# A minibinder for ATP synthase subunit delta

The target is ATP synthase subunit delta from the Bacteroidota/Chlorobiota group.

Target sequence: MIETRASHRYAKAVLEVAHEQGNLETVVEDFKTLDYAIEGSRDLQNLLAKPTIPVETKAKLIADIFQDKVSNLVLSFLELMTKKGRAAIIPGVLLSFRKQLEKERGISPAKITSATELNHKIKSQIEQRLTELTGQSIQADYHLDRDLIGGFTARIDDLMIDASVSRQLERLHETLAAEASSWTPTL

Starting binder: SRPDLEILLELALARAYLEDDDDRDPQERAQIRRLIEQLEAGRMDPEVFEDQFRLFYRMLFAD

Predicted complex (target, then binder):
Amino acid sequence: MIETRASHRYAKAVLEVAHEQGNLETVVEDFKTLDYAIEGSRDLQNLLAKPTIPVETKAKLIADIFQDKVSNLVLSFLELMTKKGRAAIIPGVLLSFRKQLEKERGISPAKITSATELNHKIKSQIEQRLTELTGQSIQADYHLDRDLIGGFTARIDDLMIDASVSRQLERLHETLAAEASSWTPTL
Amino acid sequence: SRPDLEILLELALARAYLEDDDDRDPQERAQIRRLIEQLEAGRMDPEVFEDQFRLFYRMLFAD
């Protein structure tokens, strides 16, 4: 799924209205319901993506699937997207909504790749340093890549491609790599 | 109601478009801003807002 400017704008709109209506947590659960349904059904994926299906047909089928499964706000969102011929970007809107909500709650997902398995102490140090760098709570996913030459890499999805952020991540890598060289595991 | 929720979503979408750091289409952005102001002040019927805002949909979905 790819986030676009359009999907970002729609996600922002839904988030704003969800706050105004006081039903944000209901919308969060409904969007999980949509994600699960889309992931589990090739037919639903095709219904959303194919431009040749008439808009009225899409709207009826989507309503039939979700009418009693999600809130009125989410139904209105689905109907609006479909009536405007934008059903294909619904998955991107769901992704963008999750990312915007994480940012609002001060949560930054991070992918940390290392050549060797990191112990709990090192993981805590990495997460603390990333929290200091970003000002946000870090949800880190750790991956092994034995082809990596020493140390580790960290990627923070919300901060990709900012040159100043890249320099701070390089400094973090260098600092932790110097510490990590003293913890080479004894096998 | 769902019609009321659709107008709230469109209003929020119009706000999201104007909040972009993007100088493109300054006349159209000014028109959208005026539509929002009139609707929020109670000087515009929601159905009129929806009809007028529909004219800008192509711009909203350009990447």
């Amino acid at each position: 799924m790819i986030e676009t400017r359009a999907s970002h704008r729609y996600a922002k709109a839904v988030l704003e209205v969800a706050h105004e209506q006081g039903n944000l947590e209901t919308v969060v659960e409904d969007f999980k319901t949509l994600d699960y349904a889309i992931e589990g059904s090739r037919d639903l994926q095709n219904l959303l993506a194919k431009p040749t299906i008439p808009v009225e047909t899409k709207a009826k089928l989507i309503a039939d699937i979700f009418q009693d499964k999600v809130s009125n706000l989410v139904l209105s969102f689905l109907e609006l997207m479909t009536k405007k011929g934008r059903a294909a970007i619904i998955p991107g809107v769901l992704l963008s909504f999750r990312k915007q909500l994480e940012k609002e709650r001060g949560i930054s997902p991070a992918k940390i790749t290392s050549a060797t398995e990191l112990n709990h102490k090192i993981k805590s140090q990495i997460e603390q340093r990333l929290t200091e760098l970003t000002g946000q709570s870090i949800q880190a996913d750790y991956h092994l890549d034995r082809d990596l030459i020493g140390g580790f890499t960290a990627r923070i999805d919300d901060l990709m491609i900012d040159a100043s952020v890249s320099r701070q991540l390089e400094r973090l890598h260098e600092t932790l790599a110097a510490e990590a060289s003293s913890w080479t595991p004894t096998l | 109601s769902r019609p009321d929720l659709e107008i709230l979503l469109e209003l929020a979408l119009a706000r999201a478009y104007l909040e972009d750091d993007d100088d493109r289409d300054p006349q159209e952005r000014a028109q959208i801003r005026r539509l929002i102001e009139q609707l929020e002040a109670g000087r515009m019927d929601p159905e009129v807002f929806e009809d007028q805002f529909r004219l800008f949909y192509r711009m909203l979905f350009a990447d």

All structures and binding outcomes described here come from computation, and none is an experimental measurement.

## Helix 1 and its hydrophobic contacts

We begin with R15K, in the binder's first helix, where the arginine forms salt bridges with target E16 and E20. The variant ranks about level with the start, which remains the running best. The lysine makes no lasting contact, so those particular bridges seem dispensable, at least while the positive charge remains.

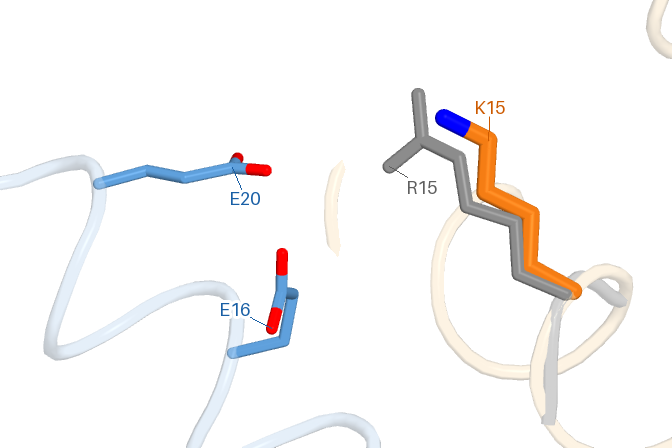
R15K beside target E16 and E20, with the old side chain in gray, the new one in orange and target residues in blue. Only one of the repeated predictions is pictured each time, with dashes for its possible hydrogen bonds; the text counts only contacts that most of the models share.

Next comes L9A+R15K+L60N. Binder L9 nestles among target V14, V17, L73, S76 and F77, R15 has its glutamate partners, and L60 makes a backbone hydrogen bond to target R9. Predicted binding is far weaker, and the binder cannot be placed reliably. Since R15K alone is tolerated, suspicion falls on the other changes, especially L9A, which would leave a hydrophobic pocket largely empty.

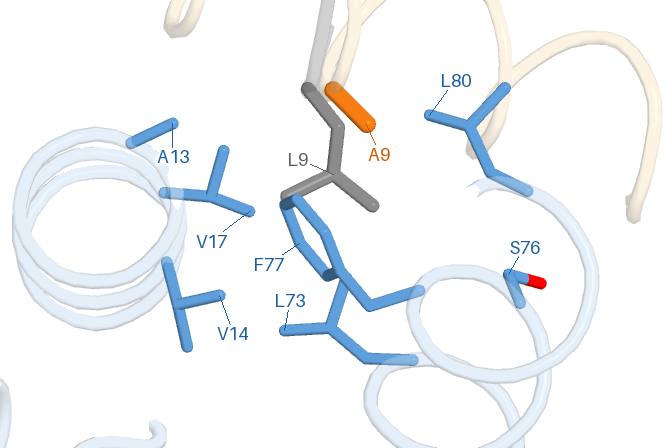
L9A among target V14, V17, L73, S76 and F77.

L9S+D63Y changes the same leucine along with the binder's terminal aspartate, which touches target T4 and hydrogen-bonds to the backbone of target R5. This variant ranks far lower, again with an uncertain binding mode. A small polar serine is a poor match for that pocket, so losing the leucine is the likely common cause, though neither variant isolates it.

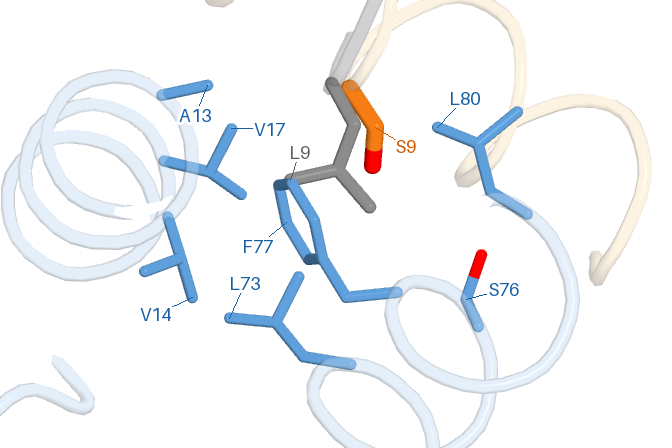
L9S among target V14, V17, L73, S76 and F77.

## The edges of the site and helix 3

In L5N+F61V, the binder's leucine starts out against target Q21, N72 and L73, and its phenylalanine against target A6, Y10 and R86. The result is a better predicted binder and becomes the running best. N5 hydrogen-bonds to target Q21 while still touching L73, and V61 keeps Y10 and R86. Binder Y57 now also reaches target Y10. An amide may suit this partly polar edge, and valine may leave helix 3 more room, but their contributions cannot be separated.

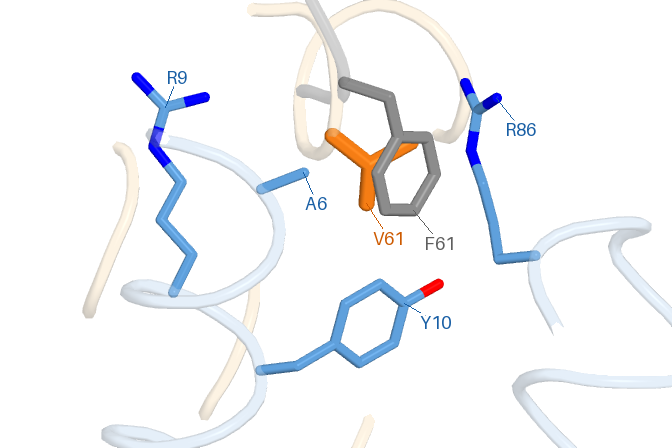
F61V with target A6, R9, Y10 and R86.

A16S+Y17W+V61R alters binder A16, which touches target R9 and K12, binder Y17, which lies against R9, and the new valine beside target Y10 and R86. It ranks lower. S16 and W17 both touch target R9, but R61 finds no stable partner, and binder R15 loses its salt bridges. Putting a positive charge near target R86 in place of a nonpolar contact is one plausible cost.

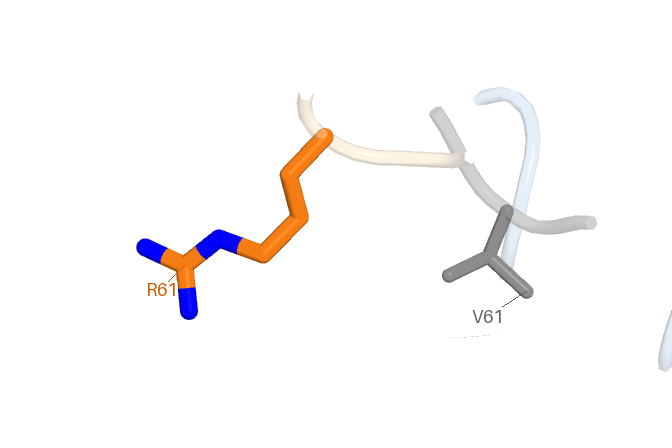
V61R, with the old binder laid onto the new pose and no target residue close enough to draw.

L60A trims a binder residue whose contact with target R9 runs through its backbone. Predicted binding is essentially unchanged, and the leucine stays. Alanine makes the same hydrogen bond, as expected for an interaction that needs no particular side chain.

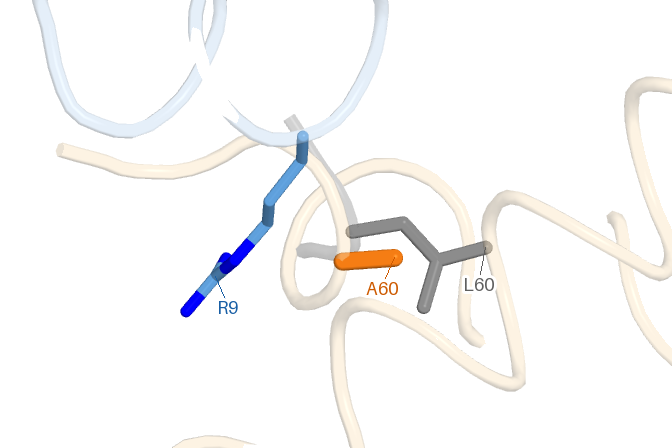
L60A next to target R9.

## Around the target's first helix

Y17D+R24E replaces the binder tyrosine lying against target R9 and a loop arginine close to the like charges of target R5 and R9. The variant is a far poorer predicted binder, with no dependable placement. Acids near arginines look attractive on paper, so charge pairing does not explain this. The tyrosine may help support the binder's fold, or the new acids may crowd an already acidic loop.

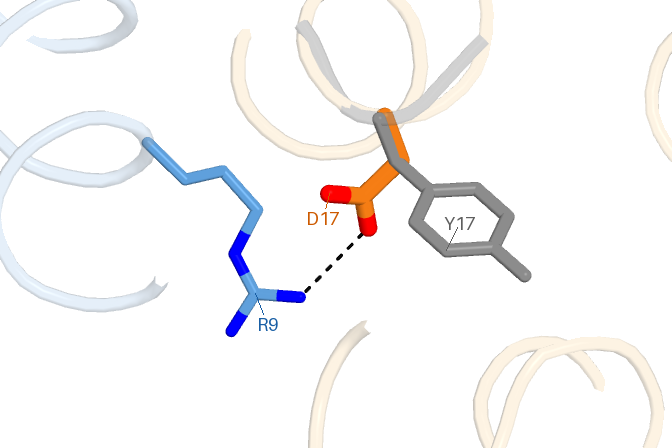
Y17D beside target R9.

With A12F+Y57L, the changes fall on a binder alanine facing target A13 and E16 and a tyrosine that hydrogen-bonds to target Y10 and rests against Y10 and K84. Predicted binding weakens. F12 additionally reaches target V17, but L57 keeps only K84, and binder R15 loses its bridges. The ring may be too bulky for this close approach between helices, or the lost Y10 contact may be responsible.

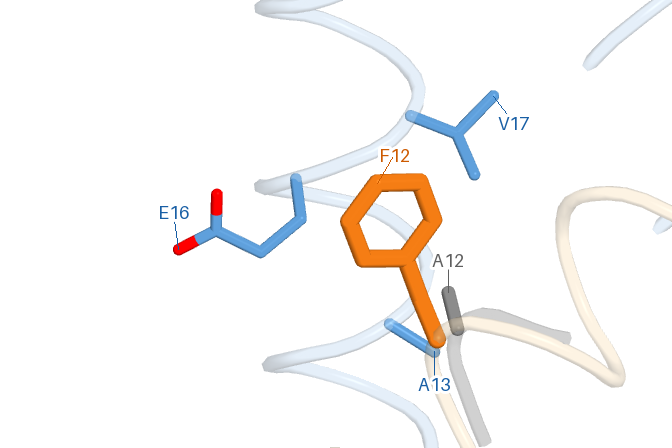
A12F against target A13, E16 and V17.

R15S returns to the binder arginine paired with target E16 and E20. This single change ranks lower. Serine makes no persistent contact, but neither did the tolerated lysine. The difference may be that lysine still offers a positive charge near the acidic patch, and also favors a helix more than serine does.

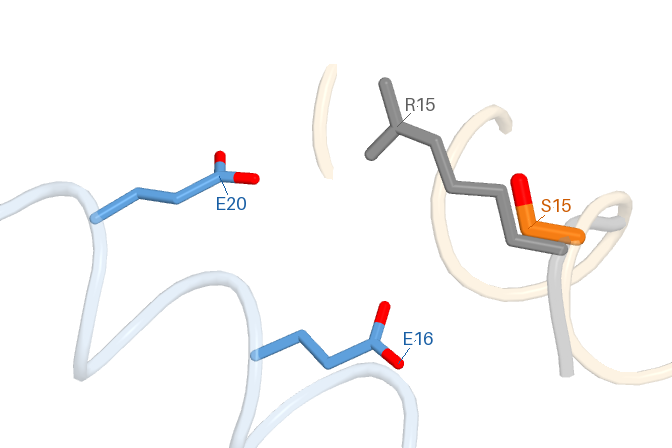
R15S near target E16 and E20.

R2S+A62D acts at both ends of the binder. R2 touches target L75, makes a backbone hydrogen bond with S76 and pairs with E79, while A62 has a backbone hydrogen bond to target R9. The ranking hardly moves, and neither change is kept. S2 retains the bond to target S76, and D62 forms a salt bridge with target R86. One bridge may offset the other, or both may matter little.

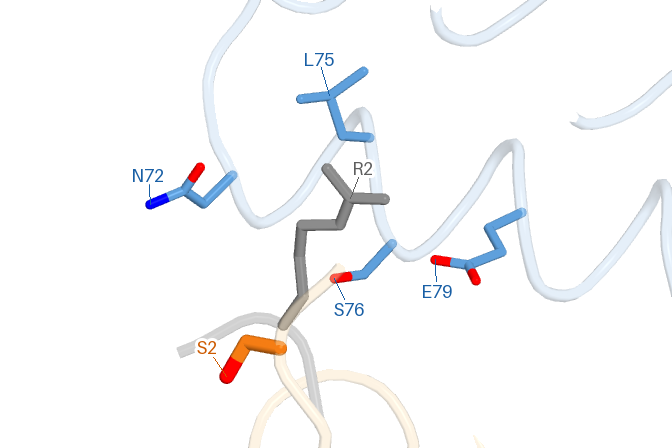
R2S with target N72, L75, S76 and E79.

A16T+Y17W revisits the binder alanine against target R9 and K12 and the tyrosine against R9. It is a poorer predicted binder. The new residues keep those partners, but salt bridges disappear from binder R15 and from binder D22, which had paired with target R5. Both variants combining tryptophan at 17 with a hydroxyl at 16 fare worse, so either feature could be unsettling the helix's fit.

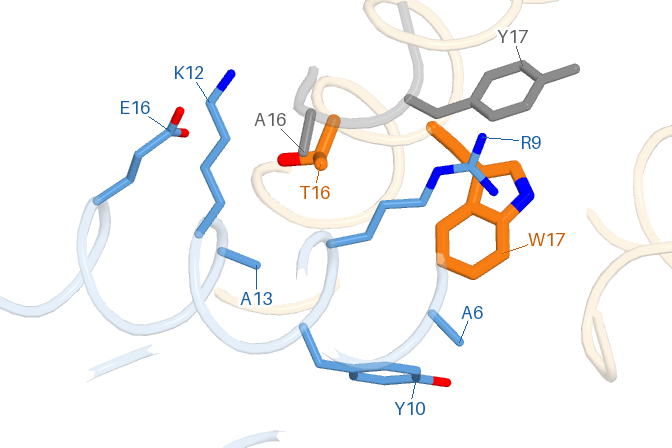
A16T+Y17W with target R9, K12, A13 and E16.

In E6I+A16I+D20E, binder E6 only grazes target S76 and L80, A16 touches target R9 and K12, and D20 pairs with target R9. Predicted binding is stronger, and all three changes enter the running best. I6 settles against target S76 and E79, I16 spans target K12, A13 and E16, and binder E20 reaches target R5 as well as R9 in this model. The isoleucines probably bury more surface, and the longer acid has more reach, though no change can be credited alone. The gain comes despite losing the contacts of binder Y17 with target R9 and binder R15 with target E16.

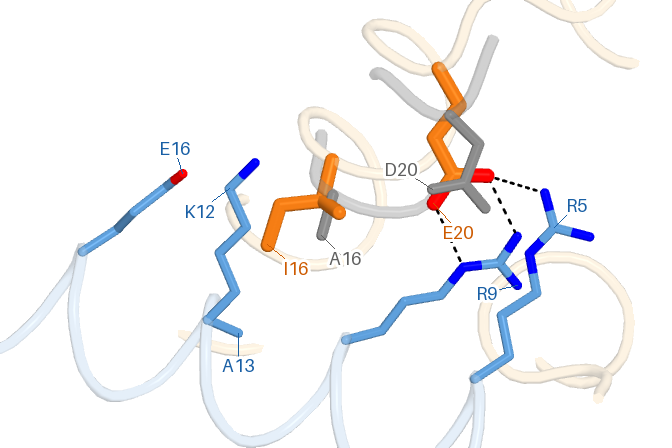
A16I+D20E with target R5, R9, K12, A13 and E16.

## Where helices 1 and 3 meet the target

L60I again varies the binder residue whose backbone bonds to target R9. It ranks higher and is carried forward. The hydrogen bond persists, and binder I16 now touches target R9 too. Since alanine here was neutral, the benefit may come from isoleucine's branched shape subtly adjusting the neighboring packing, though the contacts do not settle it.

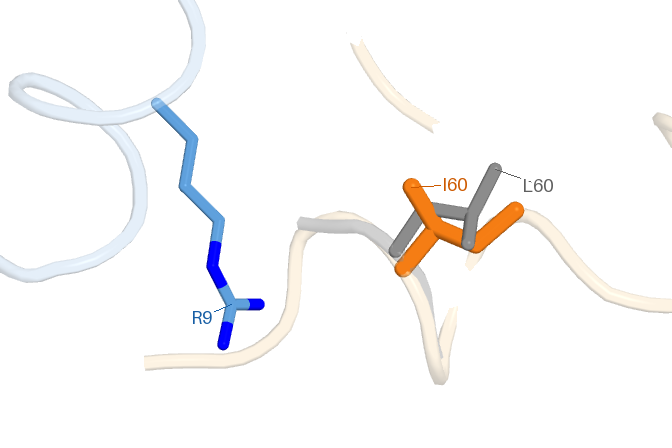
L60I beside target R9.

E10A+Y57F shortens a binder glutamate lying against target L80 and removes the tyrosine hydroxyl, at a position that hydrogen-bonds to target Y10 and touches Y10 and K84. Predicted binding is much weaker. F57 keeps both neighbors but loses the hydrogen bond, and A10 no longer reaches the target. Bridges from binder R15 to target E20 and binder E19 to target K12 also vanish. Together with the Y57L variant, this suggests the hydroxyl matters, although losing the glutamate could contribute as much.

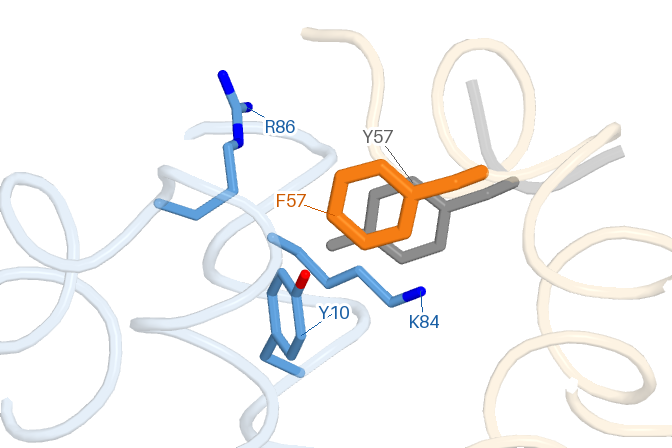
Y57F with target Y10, K84 and R86.

E10M+E20L+Y57R changes the same binder positions, beside target L80 and target Y10 and K84, plus the binder glutamate paired with target R9. The variant ranks far lower and yields no trustworthy complex. Plausibly, it gives up a salt bridge while placing a positive charge near target K84 and R86, but the individual effects are unknown.

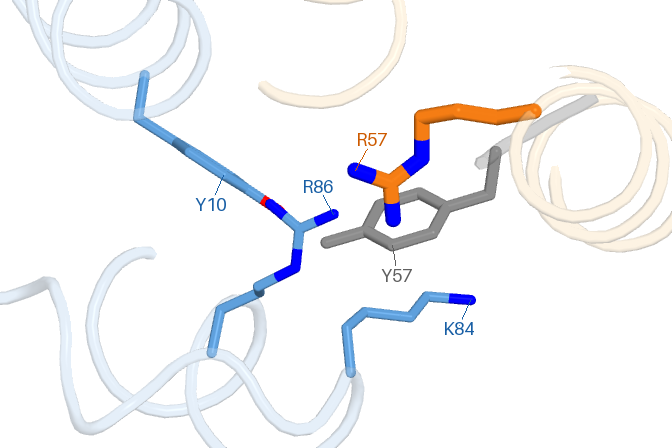
Y57R near target Y10, K84 and R86, with the variant laid onto the earlier design's pose.

R2L+L13F+R15Y runs along helix 1. Binder R2 meets target L75, S76 and E79, L13 sits against target R9, Y10 and A13, and R15 pairs with target E20. This is a much poorer predicted binder. L2 contacts target N72, L75 and S76 but cannot bridge to E79, F13 loses target A13, and Y15 has no steady partner. Binder Y57 also loses its hydrogen bond to target Y10 and its contact with K84. The larger ring at 13 may displace it, and losing the charge at 15 probably adds to the cost.

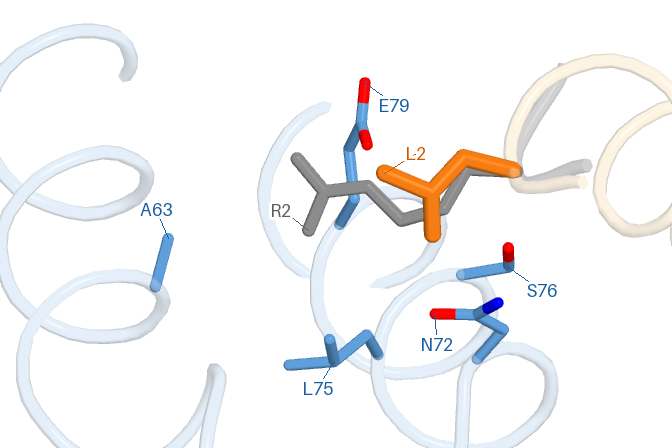
R2L with target N72, L75, S76 and E79.

M59L changes a binder methionine that only brushes target R9. Predicted binding stays about the same, so the methionine is retained. Leucine is just as marginal a contact, suggesting that this side chain contributes little to the interface.

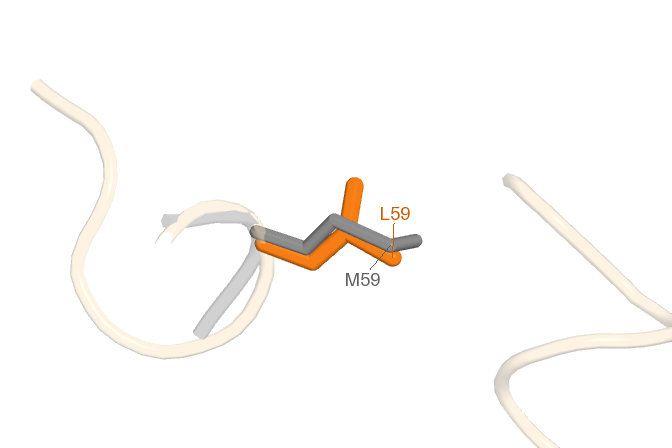
M59L, with no target residue close enough to draw.

## What this target wants

The best design carries L5N+E6I+A16I+D20E+L60I+F61V. It ranks far above the start, and its interface is predicted with confidence.

Final binder: SRPDNIILLELALARIYLEEDDDRDPQERAQIRRLIEQLEAGRMDPEVFEDQFRLFYRMIVAD

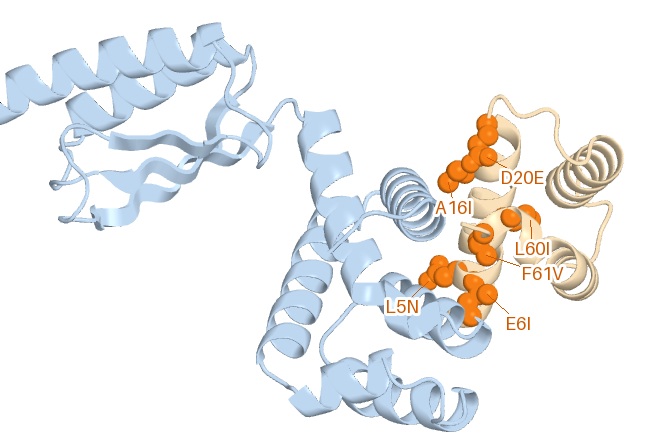
The final complex, with the target in pale blue, the binder in pale orange and side chains that differ from the start as orange spheres.

The predictions favor a nonpolar face on binder helix 1, centered on L9 in the pocket formed by target V14, V17, L73, S76, F77 and L80. Binder A12 and L13 fit closely against the target's first helix, and isoleucines at 6 and 16 extend the face. At its edges, the favored binder residues are polar: N5 for target Q21, a positive charge at 15 near target E16 and E20, and an acid at 20 for target R9.

On helix 3, the models favor Y57 with its hydroxyl bonded to target Y10, isoleucine at 60 and a compact nonpolar residue at 61. Binder E10, against target L80, is also worth preserving, while positions 2, 59 and 62 appear more forgiving.

The predictions disfavor small residues at binder position 9, aromatic rings at 12 or 13, replacements for Y17, and arginines at 57 or 61 near target K84 and R86. Most of these preferences come from combined changes and remain inferences. Only the benefit of L60I and the cost of R15S are isolated by single changes.